The surface covered by this nanobody lay mostly on the helices of a phosphocarrier protein from Alphaproteobacteria, with neighbouring loops at its edges. It mixed acidic and basic side chains with a hydrophobic patch of leucine, alanine and phenylalanine.

The target sequence was: MTDRCVTLCNERGLHARASAKFVRLAGEFDAEVTVDKAGQSVVGTSIMGLMLLAAACGEAIRIRAEGPEAEAAVAALADLVGRGFDE

The starting nanobody was: QVQLVESGGGSAQPGGSLRLSCAVSGSTSGITRMGWFRQAPGKQRELVARILKYGGFTNYADSVKGRFTISRDNGWNTVYLQSNSLKPEDSAVYYCNVKVDDDDTFGEYEYWGQGTQVTVSS

The predicted pose of the binder on its target:
């Protein structure tokens, strides 16, 4: 299992459009992705799940992955988050 | 709103090389992935190589690892496939493909080129 904590830097945080981008990118990898915040965990393939974390700008999430491409998935997803979802 | 034009296909001898290019016109700012696929007669289209915008990730079919290299220009206007050490089994129509996120529609769109033939003599 590979993981990384990242801080949201886009103004609206993990809103619908950001969550959709996250889910689409996660789907590019042969890996099972999970996102944690404040003791809650959601699958990285659920837009609704990601939105329910209510992660705002300045808040951290933990991205975890398992599978053959777990390290690549975490690196790519962290890059997306770090770019503010290209918003 | 993206158009793709492949070039660089043709005939090669075993062990030879070809450099495929795919020119991407239109709005390129939403591109999240570029890739090359191929289809031989009687077979399904298969992924050859892809390059993602995020994380610097590239991925290759096992059959081409070490022989083929995908690359792109800085503006995401052109994707390349350097195809070295060609074998007869590499003969196929090669298609370029891009994925684009559209912020206005929340949609994800795929675009395909018309294909370029690669033929490696046996």

Residues are numbered sequentially along each chain, not by an antibody scheme. Every structure and outcome here was predicted computationally, and none was tested experimentally. A script chose the substitutions, and each design was compared with the best so far, called the working design.

## Design 1: L52I/E108A

The binder's L52, in CDR2, lay against target E28 and F29. E108, in CDR3, touched target R24 but sat near the like-charged E28.

Predicted binding improved, and both substitutions were kept. I52 held the same contacts, A108 only grazed R24, and binder R33 gained a salt bridge to E28. Relief of charge repulsion may have helped, though neither substitution was tried alone.

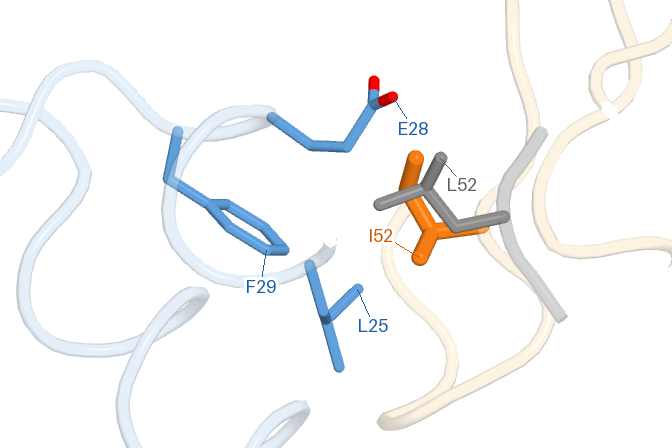
L52I is shown with target L25, E28 and F29, with the old side chain gray, the new one orange and target residues blue. Throughout, dashed lines are the polar contacts of just the one model drawn; the text counts only contacts that most of the models share.

## Design 2: G55I/D103N

The binder's G55, in CDR2, and D103, in CDR3, made backbone hydrogen bonds to target D79 and R17, respectively.

This pair reduced predicted binding. N103 kept its bond, whereas I55 traded its own for packing against A76 and D79. Nearby, binder K53 lost its salt bridge to target D86, and binder Y54 left target L25. Added bulk may have displaced CDR2, although the lost charge at 103 could also have mattered.

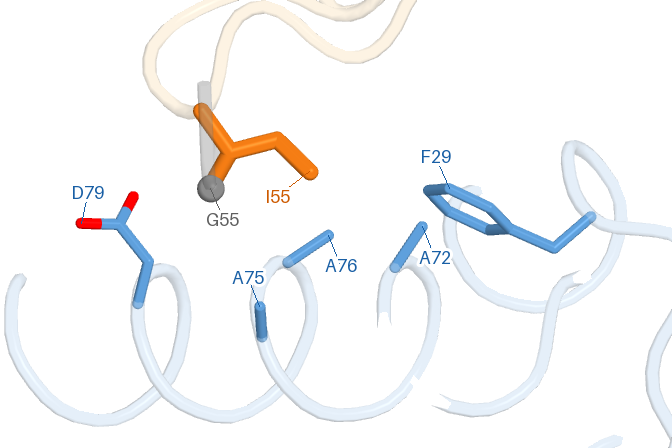
G55I is shown with target A75, A76 and D79.

## Design 3: R50D/F106W

In CDR2, R50 formed salt bridges with target E28 and E69 and bonded to the E28 backbone. In CDR3, F106 rested on target A16, R17 and A20, its backbone bonded to R24.

Predicted binding was sharply reduced. W106 retained most of those contacts, but D50 found no stable partner, and binder K99 lost its salt bridge to E28. Reversing a charge beside two glutamates was the likelier cause.

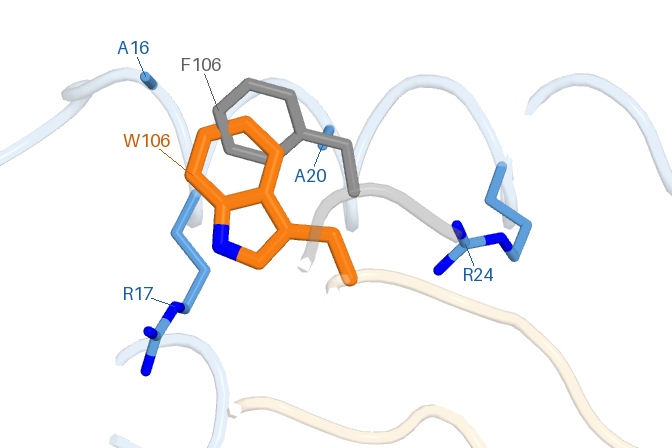
F106W is shown with target A16, R17, A20 and R24.

## Design 4: F57M

The binder's F57, in CDR2, leaned on target F29, E69 and A72.

With methionine there, predicted binding was reduced. M57 touched the same residues, and binder N59 even gained a hydrogen bond to E69, so the contacts did not explain the result.

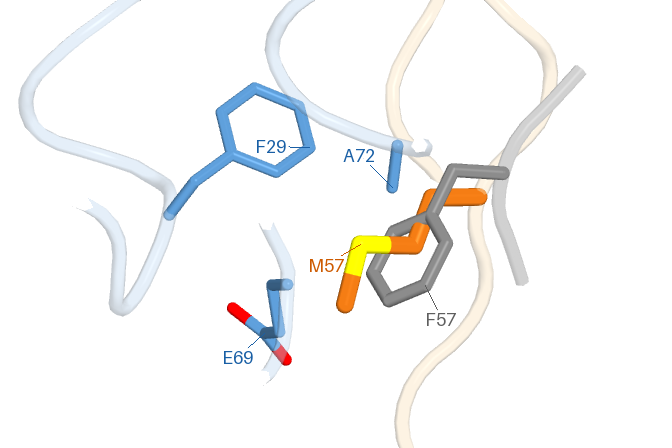
F57M is shown with target F29, E69 and A72.

## Design 5: I52M/F106Y

The binder's I52 sat against target E28 and F29, while F106 covered A16, R17 and A20 and bonded to R24.

Predicted binding was greatly reduced, and the model could not place the nanobody reliably. Neither substitution could be singled out.

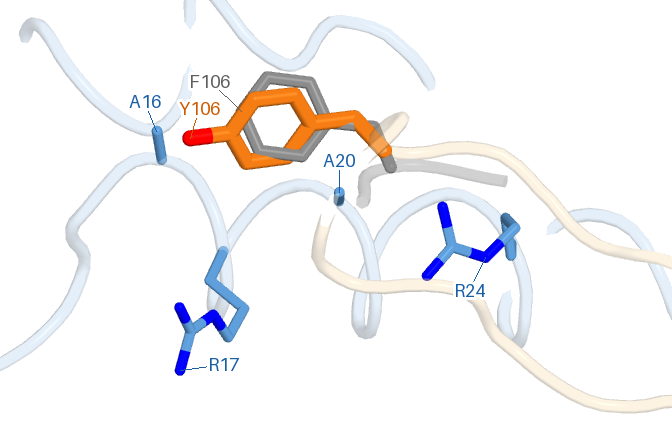
F106Y is shown with target A16, R17, A20 and R24.

## Design 6: G55V/K99R

G55 offered its backbone to target D79, and K99, in CDR3, paired with target E28.

The result was a large reduction in predicted binding. R99 preserved the salt bridge. V55 behaved like the earlier isoleucine: it packed against A76 and D79 while the backbone bond, the K53 bridge to D86 and the Y54 contact with L25 disappeared. That repetition suggested crowding at 55.

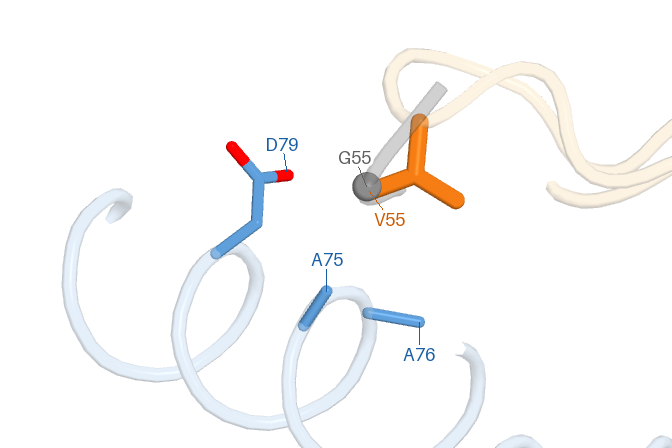
G55V is shown with target A75, A76 and D79.

## Design 7: N59R/F106G

N59, in CDR2, only brushed target E69. F106 still lay across A16, R17 and A20, its backbone bonded to R24.

Predicted binding was improved, and this became the working design. R59 formed a salt bridge with E69 and a hydrogen bond to the E28 backbone, while binder R50 gave up its salt bridges. G106 kept the bond to R24. A long, positive side chain probably suited this acidic edge, and the ring at 106 appeared dispensable, but their effects were not separated.

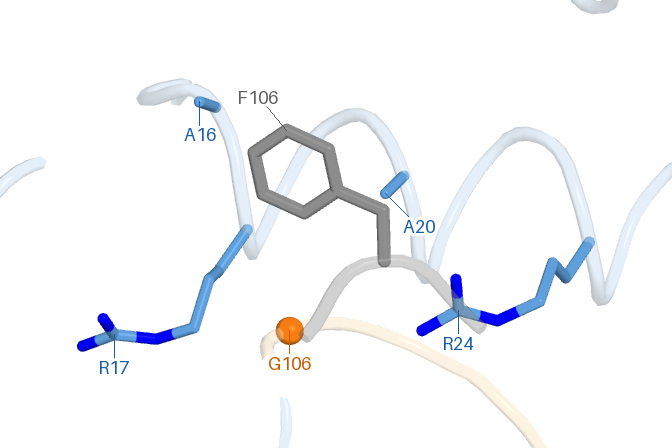
F106G is shown with target A16, R17, A20 and R24.

## Design 8: G55S/A108R

G55 was bonded to target D79, and A108 now rested against target R24.

Predicted binding was much reduced, with no dependable pose. Serine may have disturbed CDR2, or R108 may have been repelled by R24.

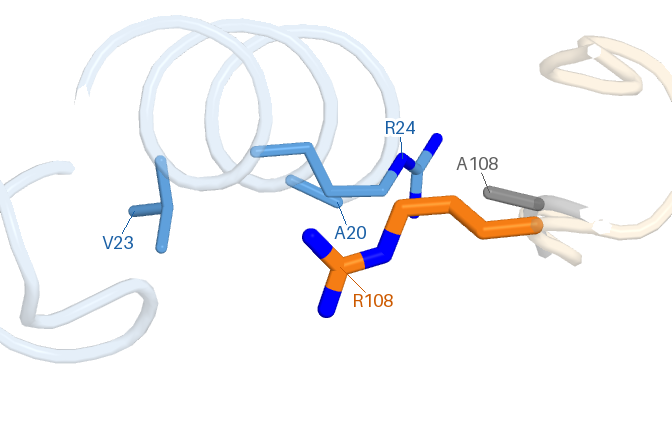
A108R is shown with target A20, V23 and R24, the variant laid onto the earlier design's pose.

## Design 9: Y54R

Y54, in CDR2, nestled among target L25, A76, D79, L80, R83 and D86, and hydrogen-bonded to D86.

Arginine reduced predicted binding steeply. R54 made salt bridges to D79 and D86, but left L25 and brought positive charge near R83. Binder K53 and G55 also lost their bonds to D86 and D79. The new ion pairs apparently could not replace the ring's fit.

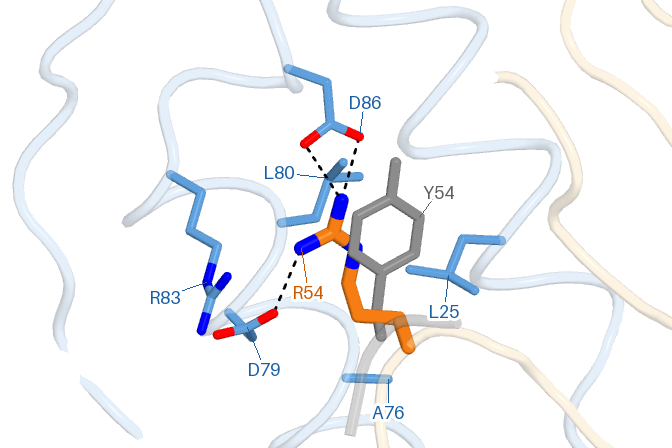
Y54R is shown with target L25, A76, D79, L80, R83 and D86.

## Design 10: R59Y/D101Y

R59 held target E69 and the E28 backbone. D101, in CDR3, touched target K21 and formed a salt bridge with R24.

Here predicted binding was heavily reduced. The nanobody shifted, with Y59 against P68 and E69 and Y101 against R24. Packing seemed a poor exchange for complementary charges.

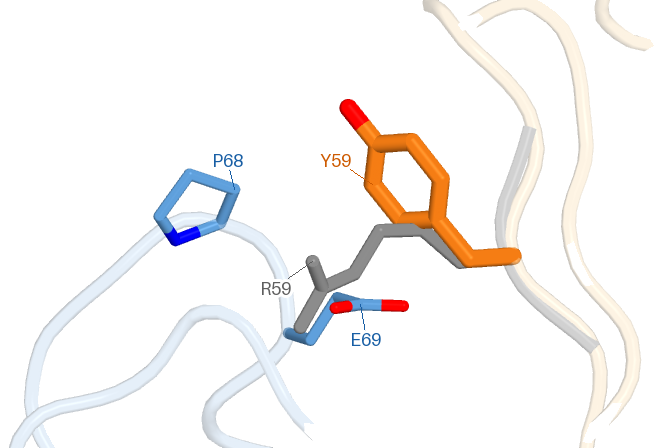
R59Y is shown with target P68 and E69, the old binder laid onto the new pose.

## Design 11: G55R/F57R

G55 was bonded to target D79, and F57 now spread over target F29, A72, A75 and A76.

Predicted binding was reduced drastically, and no trustworthy pose emerged. Two long, charged side chains may have been hard to fit against this largely nonpolar stretch.

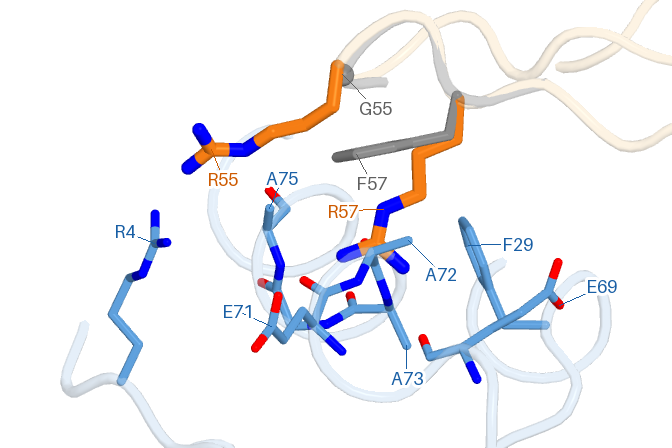
G55R/F57R is shown with target residues including F29, E69, A72 and A75, the variant laid onto the earlier design's pose.

## Design 12: F57D/G106N

F57 covered target F29 and the nearby alanines, while G106 bonded through its backbone to target R24.

Predicted binding was essentially unchanged, so the working design stayed. D57 still touched F29 and A72 but approached the like-charged E69. N106 kept the backbone bond and added contact with R17. Gains and losses may have cancelled, or the ring at 57 may have contributed little.

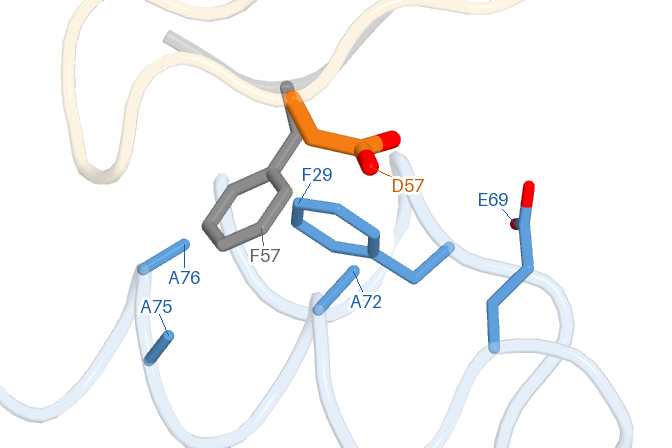
F57D is shown with target F29, E69, A72, A75 and A76.

## Design 13: F57A

Again the binder's F57 began against target F29, A72, A75 and A76.

Alanine improved predicted binding and was carried forward. A57 hardly reached F29 and A72, but binder R50 recovered its salt bridge to E69. A small, neutral residue may have let neighbours settle in a way that methionine had not.

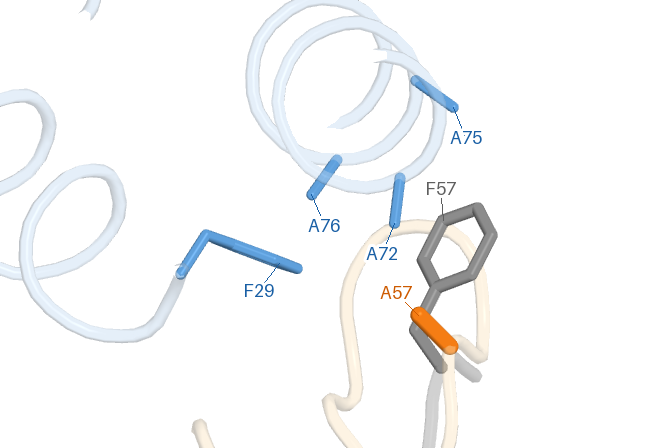
F57A is shown with target F29, A72, A75 and A76.

## Design 14: R59G/D103G

R59 engaged target E28 and E69. D103 bonded to R17 through its backbone and now paired with target K21.

A large reduction in predicted binding followed, leaving the pose uncertain. Removing salt bridges at opposite ends of the interface was a plausible cause.

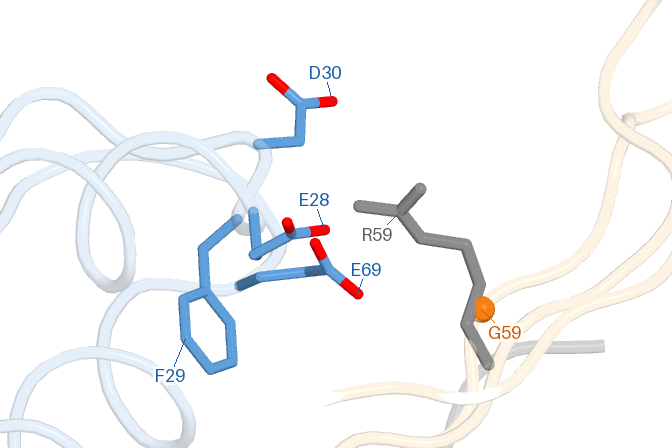
R59G is shown with target E28, F29, D30 and E69.

## Design 15: D101W

The binder's D101 formed a salt bridge with target R24.

Predicted binding was strongly reduced by this one substitution. W101 packed against R24 without pairing with its charge. As with tyrosine earlier, an aromatic ring seemed unable to stand in for the carboxylate.

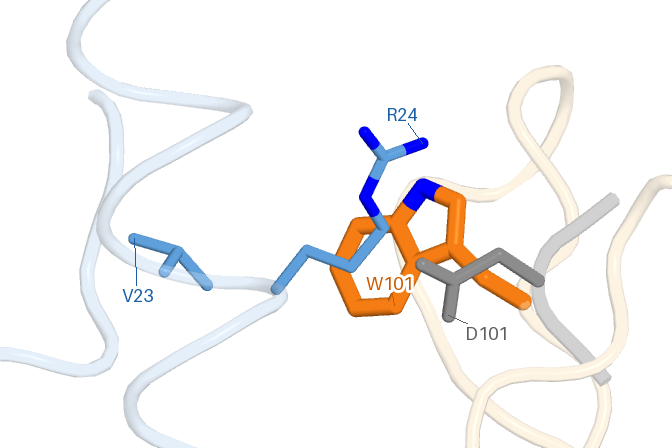
D101W is shown with target V23 and R24, the old binder laid onto the new pose.

## Design 16: Y54M

Y54 occupied the site around target L25, A76 and L80, with its hydrogen bond to D86.

Methionine left predicted binding greatly reduced. M54 kept most of the packing but lost D86, and K53 and G55 again lost their bonds. Together with Y54R, this suggested that tyrosine's ring and hydroxyl positioned the surrounding loop.

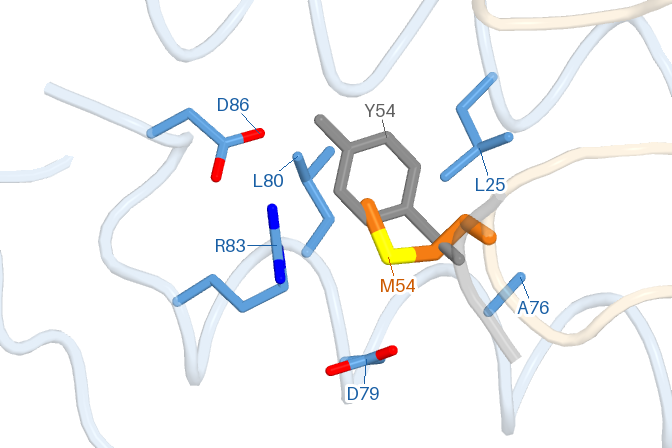
Y54M is shown with target L25, A76, D79, L80, R83 and D86.

## What the predictions favored

The overall best was design 13, carrying L52I/F57A/N59R/F106G/E108A. Its predicted binding was greatly improved over the start, and its interface was modelled with confidence.

Its sequence was: QVQLVESGGGSAQPGGSLRLSCAVSGSTSGITRMGWFRQAPGKQRELVARIIKYGGATRYADSVKGRFTISRDNGWNTVYLQSNSLKPEDSAVYYCNVKVDDDDTGGAYEYWGQGTQVTVSS

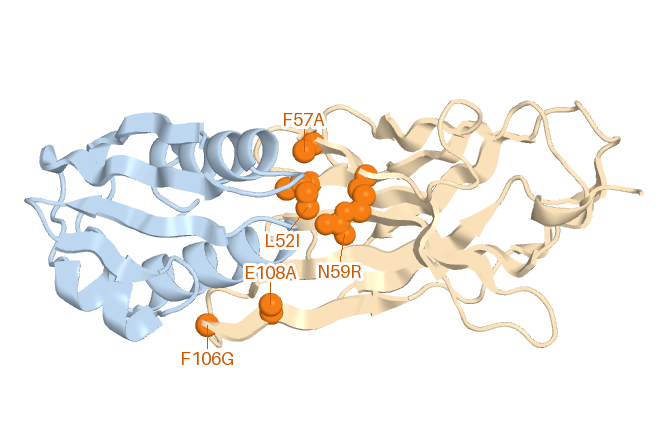
The final complex is shown with the target pale blue, the binder pale orange and side chains that differ from the start as orange spheres.

The predictions favored a CDR2 anchor: tyrosine at binder position 54 against target L25, A76 and L80, flanked by K53 pairing with D86 and G55 bonding to D79. Every design that replaced Y54 or G55 fared worse, although G55 was never changed alone.

Around that anchor, they favored complementary charges. Binder R33, R50, R59 and K99 faced the target's acidic E28 and E69, while binder D101 and D103 faced its basic R24 and K21. Isoleucine at 52 packed against F29, and small residues sufficed at 57, 106 and 108, with 106 bonding through its backbone.

They argued against adding a side chain at 55, placing acidic residues near E28, and trading salt bridges for aromatic bulk.